Interviewer: How does a small protein grip a surface that mixes oily side chains with charges and exposed backbone groups? That is the problem posed by this site on a DUF6968 family protein from Acinetobacter.

The target sequence is: MENYVATREYELNTDKKITVYLGKPYLFKGDYRCDLEIVGFEEKIESYAMGIDSIQAIFLALTKIGTLLYTSEDYKNGKLTLYESSNLDIPYPSSIADLVKK

The starting minibinder is: MKMVKYYVLATFLNEKGRQQLPAVVVSVEVEDEDEDEDAKYERISEAGRAKALEEYGRDNFFVQGAWEDGRPRLR

The predicted pose of the binder on its target:
């Protein structure tokens, strides 16, 4: 993503990185859109979230990233970390709280 | 016949049709069929809405995305 407003690197298998990018929110068809990108898995992930304002769009984009990371096989197998912690420090819906390792 | 587990991320819609937090995730198992990816996504999304109705007692959701359990691939 060339014009992102935020980025973070996660550790994968000690020798690889997963990089997330968050785009600047913009009006799209009457709602705010926040693009997201995740690089480092087998395929690059490009998606977005929609919100009623730019804050909600950002929050939902972060939540979408968090949900994908916490439900990944790599996370389940303890291979995906942030500063060597299983706490990925990113929003996720409470409905998946039991997937988050302590 | 193979059942595949998917997660569906959605937001509630209020009675005026506007999205509201919190976002929720439901899990569904959907039969793995030979179909195009768009048709599959729609079938998974419909299953997610049905599951959300069962769990939350509401049927008006905006689907933000869906993906296969364990597989880091979003729509």
């Amino acid at each position: 993503m060339e014009n992102y407003v935020a980025t973070r690197e996660y550790e994968l298998n000690t020798d690889k990185k997963i990089t997330v990018y968050l785009g600047k929110p913009y009006l799209f068809k009457g709602d705010y859109r926040c693009d997201l990108e995740i690089v480092g898995f087998e395929e690059k992930i490009e998606s977005y979230a929609m919100g009623i304002d730019s804050i909600q769009a950002i929050f939902l984009a972060l939540t979408k990233i968090g949900t994908l990371l916490y439900t990944s096989e790599d996370y389940k197998n303890g291979k995906l970390t942030l500063y060597e912690s299983s706490n990925l420090d990113i929003p996720y819906p409470s409905s998946i709280a039991d997937l988050v390792k302590k | 016949m193979k059942m595949v587990k998917y997660y569906v991320l959605a937001t509630f819609l209020n009675e005026k049709g506007r999205q509201q937090l919190p976002a929720v995730v439901v899990s569904v198992e959907v039969e793995d069929e030979d179909e195009d990816e768009d048709a599959k996504y729609e079938r998974i999304s419909e299953a997610g809405r049905a599951k959300a109705l069962e769990e939350y007692g509401r049927d008006n959701f905006f689907v933000q995305g869906a993906w296969e359990d364990g597989r880091p691939r979003l729509r």

Designer: It has to cover the oily parts while giving the polar groups partners. All the structures and effects here are computed predictions about the interface, not measurements.

Interviewer: The starting design is the current lead. What does D69S do, in a binder loop?

Designer: Predicted binding is essentially unchanged. Asp69 forms a salt bridge with the target's Lys76, whereas serine finds no steady partner. The bridge appears dispensable, though neighboring contacts also shift. Asp69 stays.

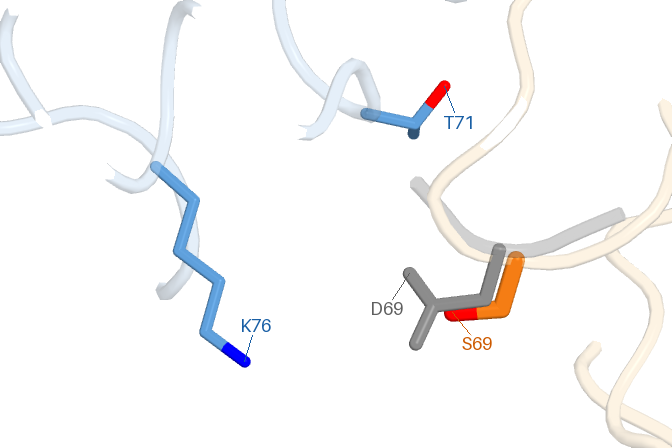
D69S near the target's Thr71 and Lys76, with the old side chain gray, the new orange and target residues blue. Dashes in these pictures mark polar contacts in a single prediction; the text goes by what most predictions agree on, which may be fewer bonds.

Interviewer: And R18M, in another loop?

Designer: It ranks far lower. Arg18 only grazes the target's Ile52, and with methionine the complex cannot be placed reliably. So faint a contact doesn't explain the loss, but the charge may matter.

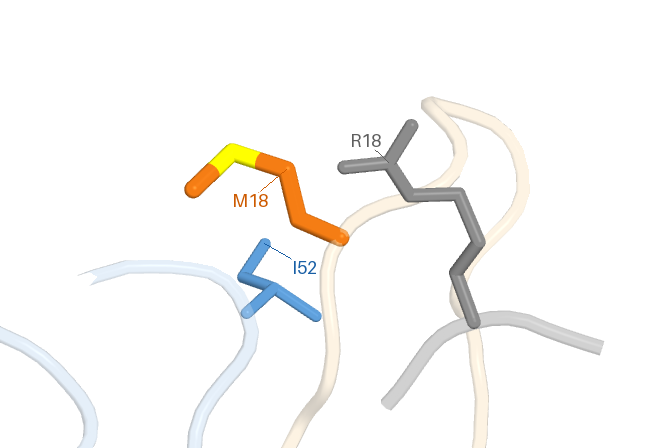
R18M overlaid on the earlier pose, beside the target's Ile52.

Interviewer: What about enlarging a loop alanine, with A23I?

Designer: That comes out behind in the prediction. Ala23 sits just within reach of the target's Leu60, Thr63 and Pro93, and isoleucine leaves the binding pose uncertain. There may be no room for a branched side chain.

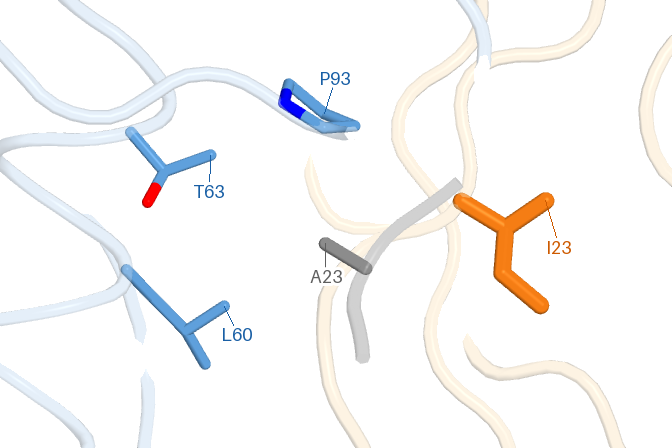
A23I overlaid on the earlier pose, with the target's Leu60, Thr63 and Pro93.

Interviewer: How does Y7M fare, on the binder's first strand?

Designer: Predicted affinity falls sharply. Tyr7 rests against the target's Thr71 and Leu99, while methionine yields no trustworthy complex. A flexible chain probably cannot replace the broad, rigid ring.

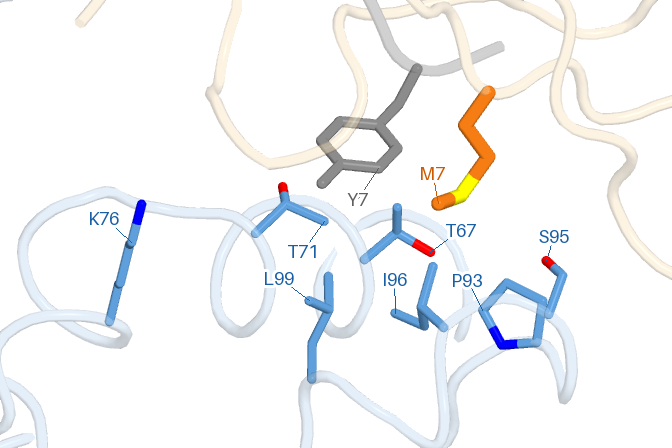
Y7M with target residues including Thr71 and Leu99.

Interviewer: And L21F, which puts a ring in a loop?

Designer: Predicted binding is reduced. Leu21 nestles against Gln56, Phe59 and Leu60 on a target helix, but phenylalanine keeps only Phe59. The binder's Arg75 also loses a backbone hydrogen bond to the target's Ser47. Leucine's shape seems to fit this helix better.

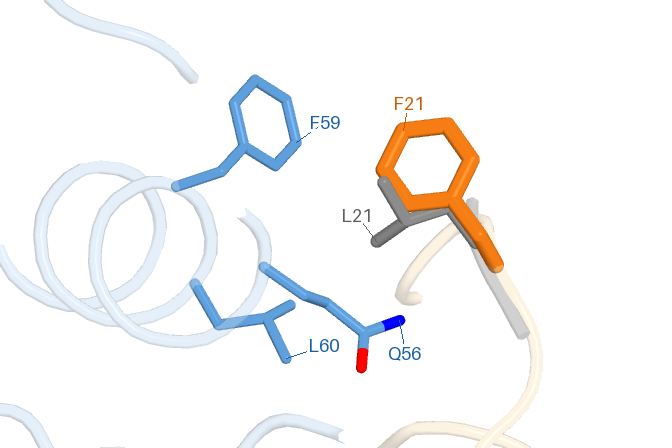
L21F with the target's Gln56, Phe59 and Leu60.

Interviewer: What happens with L9A, on the first strand?

Designer: The variant is predicted to bind much more weakly. Leu9 lies against the target's Lys64, whose long hydrocarbon stem can serve as a nonpolar surface. Alanine gives no dependable pose, perhaps because it leaves a gap.

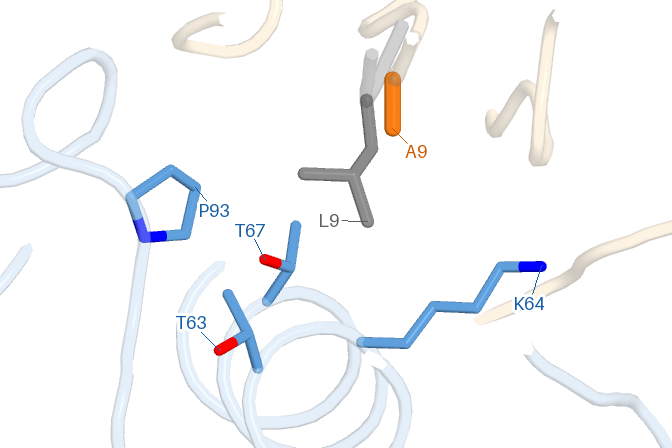
L9A with the target's Thr63, Lys64, Thr67 and Pro93.

Interviewer: What does A23L do?

Designer: It ranks far lower. Alanine's light contact with the target's Leu60, Thr63 and Pro93 gives way to an uncertain pose. Leucine branches farther from the backbone than isoleucine, so bulk itself looks like the trouble.

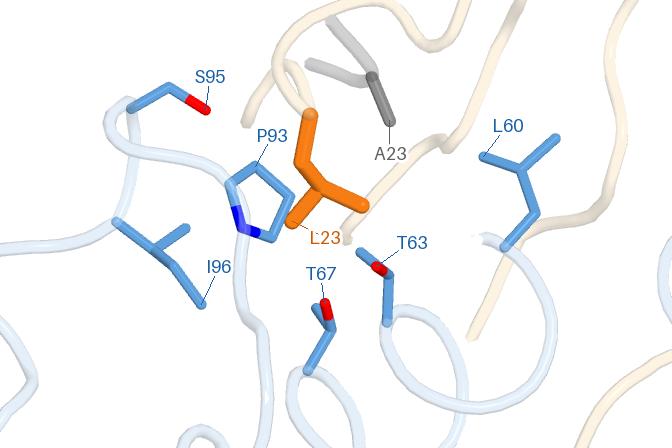
A23L overlaid on the earlier pose, with target residues including Leu60, Thr63 and Pro93.

Interviewer: And Y56S, in the binder's helix?

Designer: The ranking hardly moves. Tyr56 only brushes the target's Ser95, and serine makes no lasting contact, so this ring seems peripheral. The mutation is not kept.

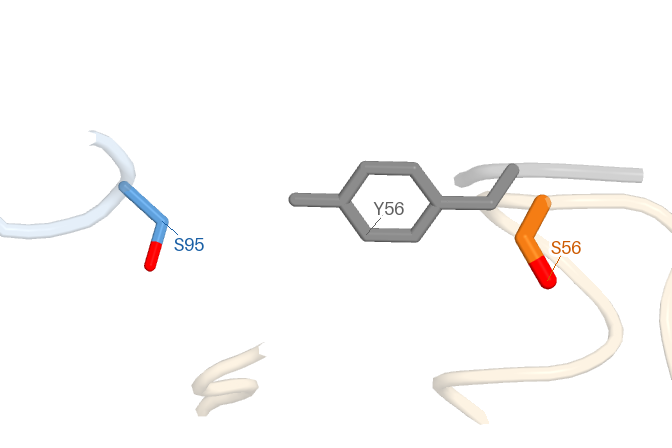
Y56S beside the target's Ser95.

Interviewer: How about adding a positive charge with Q19R?

Designer: Predicted affinity stays about level. Gln19 hydrogen-bonds to the backbone of the target's Met50. Arginine retains that bond and adds contact with Met50, a salt bridge to Asp31 and a backbone hydrogen bond to Gln56. The cost of stripping water from the charges may offset these gains. Gln19 remains.

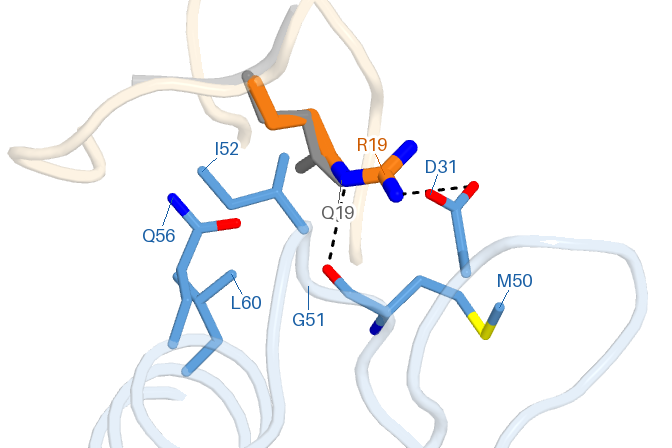
Q19R with target residues including Asp31, Met50 and Gln56.

Interviewer: What comes of R18L?

Designer: Predicted binding is greatly reduced. Arginine's slight touch on the target's Ile52 is replaced by no reliable pose. As with methionine, a nonpolar side chain apparently cannot stand in for arginine.

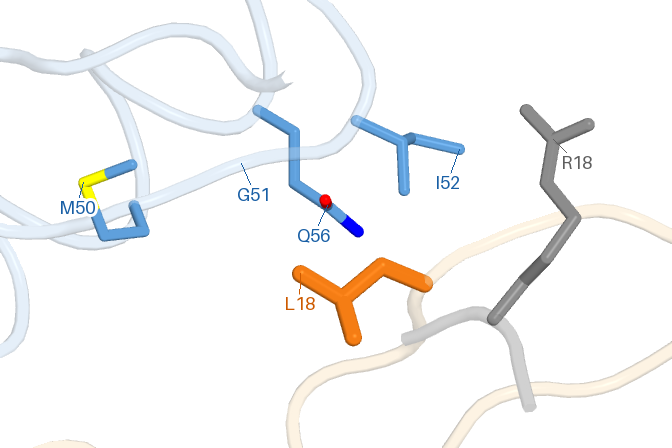
R18L overlaid on the earlier pose, with the target's Met50, Gly51, Ile52 and Gln56.

Interviewer: And V25A, on the binder's second strand?

Designer: It ranks higher and becomes the current lead. Val25 contacts the target's Pro93 and Ile96, and its backbone hydrogen-bonds to Ser95. Alanine gives up Ile96 but keeps the others. Several contacts elsewhere are lost while the binder's Pro72 gains the target's Ser72, so the smaller residue may let the binder settle differently.

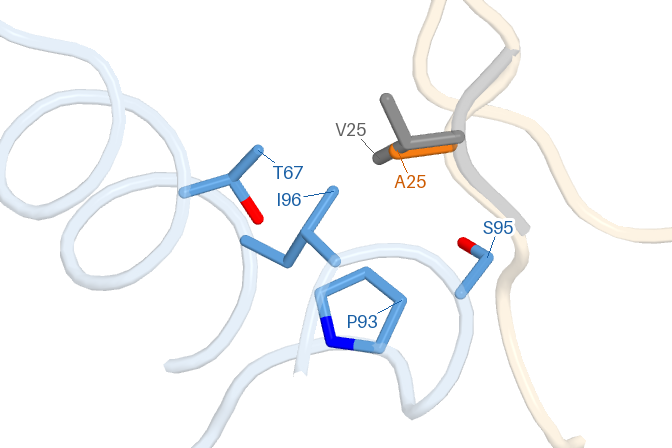
V25A with the target's Thr67, Pro93, Ser95 and Ile96.

Interviewer: On that design, what does A23V do?

Designer: It comes out far behind in the prediction. Ala23 lightly touches the target's Leu60, Thr63 and Pro93, and even valine leaves the pose unresolved. That suggests a tight space, though size alone doesn't explain isoleucine's milder loss.

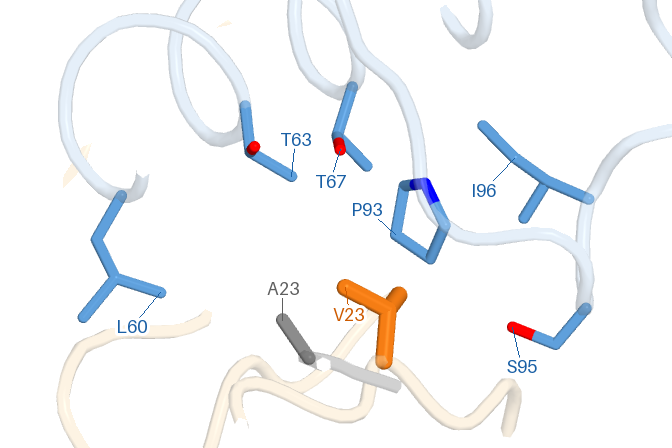
A23V overlaid on the earlier pose, with target residues including Leu60, Thr63 and Pro93.

Interviewer: What about R73S, in the binder's tail?

Designer: Predicted affinity rises, and the mutation joins V25A in the current lead. Arg73 had a salt bridge with the target's Glu43, whereas serine merely skims Glu43 and Ile45. The contacts don't explain the gain, although pinning down a long, flexible arginine can cost more than it returns.

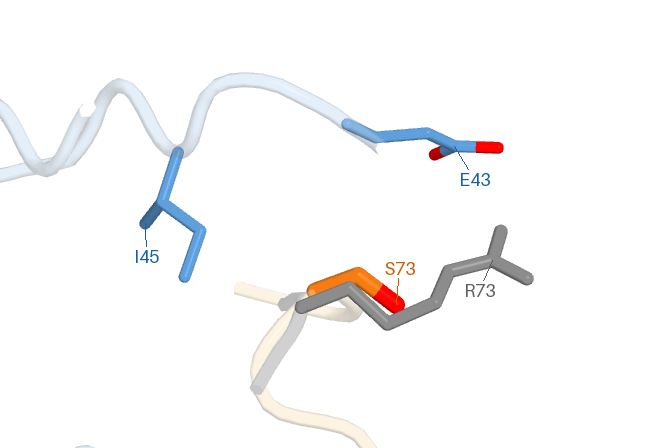
R73S with the target's Glu43 and Ile45.

Interviewer: And next door, L74G?

Designer: This variant is predicted to bind more tightly, so it is carried forward too. Leu74 lay against the target in the starting design but has no stable contact by this stage. Gly74 makes a backbone hydrogen bond to the target's Ser47, while the binder's Pro72 leaves the target's Phe41. Glycine's flexibility plausibly lets the tail reach that strand.

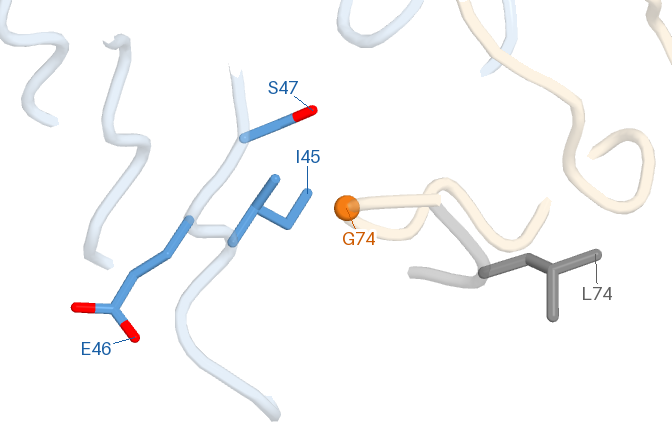
L74G with the target's Ile45, Glu46 and Ser47, the old binder overlaid on the new pose.

Interviewer: How does a negative charge fare, with Q19E?

Designer: It ranks lower than the current lead. Gln19 hydrogen-bonds to the target's Met50 backbone and, through its own backbone, to Gln56. Glutamate loses both and just grazes Ile52. Glutamine and arginine can donate a side-chain hydrogen bond, and glutamate cannot, which likely explains the difference.

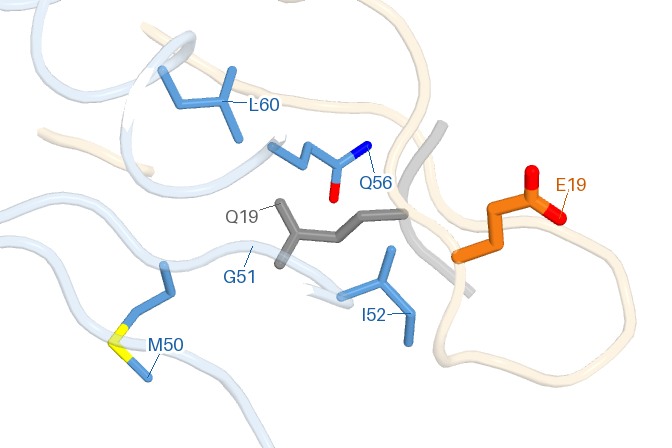
Q19E with target residues including Met50, Ile52 and Gln56.

Interviewer: And Q64E, on the binder's third strand?

Designer: Predicted affinity falls steeply. Gln64 rests on the target's Ala49 and hydrogen-bonds to the Met50 backbone, while its own backbone bonds to the target's Lys64. Glutamate gives no credible pose, probably because it brings a charge where a donor is needed.

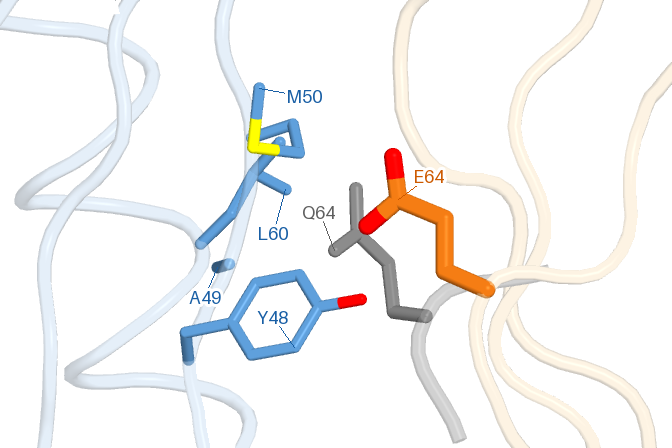
Q64E with the target's Tyr48, Ala49, Met50 and Leu60.

Interviewer: Which design is best overall?

Designer: The one carrying V25A, R73S and L74G, which ranks far higher than the start and has a confidently predicted interface.

Its sequence is: MKMVKYYVLATFLNEKGRQQLPAVAVSVEVEDEDEDEDAKYERISEAGRAKALEEYGRDNFFVQGAWEDGRPSGR

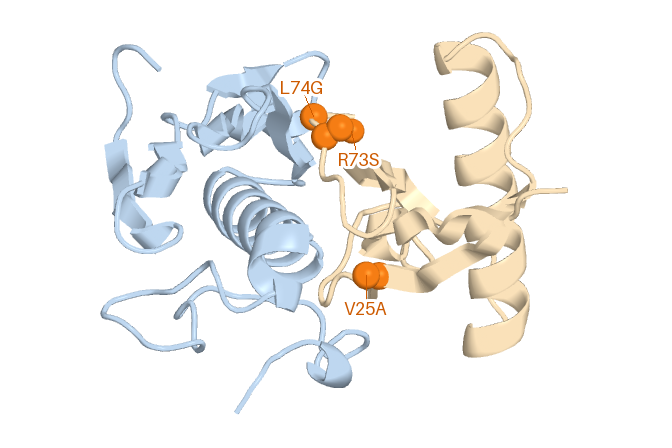
The final complex, with the target pale blue, the binder pale orange and the changed side chains as orange spheres.

Interviewer: So what does this target want from a binder?

Designer: The predictions favor well-fitted nonpolar side chains against its helices: the binder's aromatic Tyr7, and leucines at 9 and 21. The binder's Thr11, Phe62, Trp67, Gly70 and Pro72 also make contact, but are untested.

They favor hydrogen-bond donors at binder positions 19 and 64, facing the target's Met50 backbone, and disfavor glutamate at either. They prefer Arg18 to nonpolar replacements; in the final model it pairs with the target's Asp31, a possible reason.

Elsewhere on the binder, they favor small residues: alanine at 23 and 25, serine at 73 and glycine at 74. Avoid bulk at 23, and don't assume that a salt bridge helps, since those at 19, 69 and 73 bring no clear predicted benefit.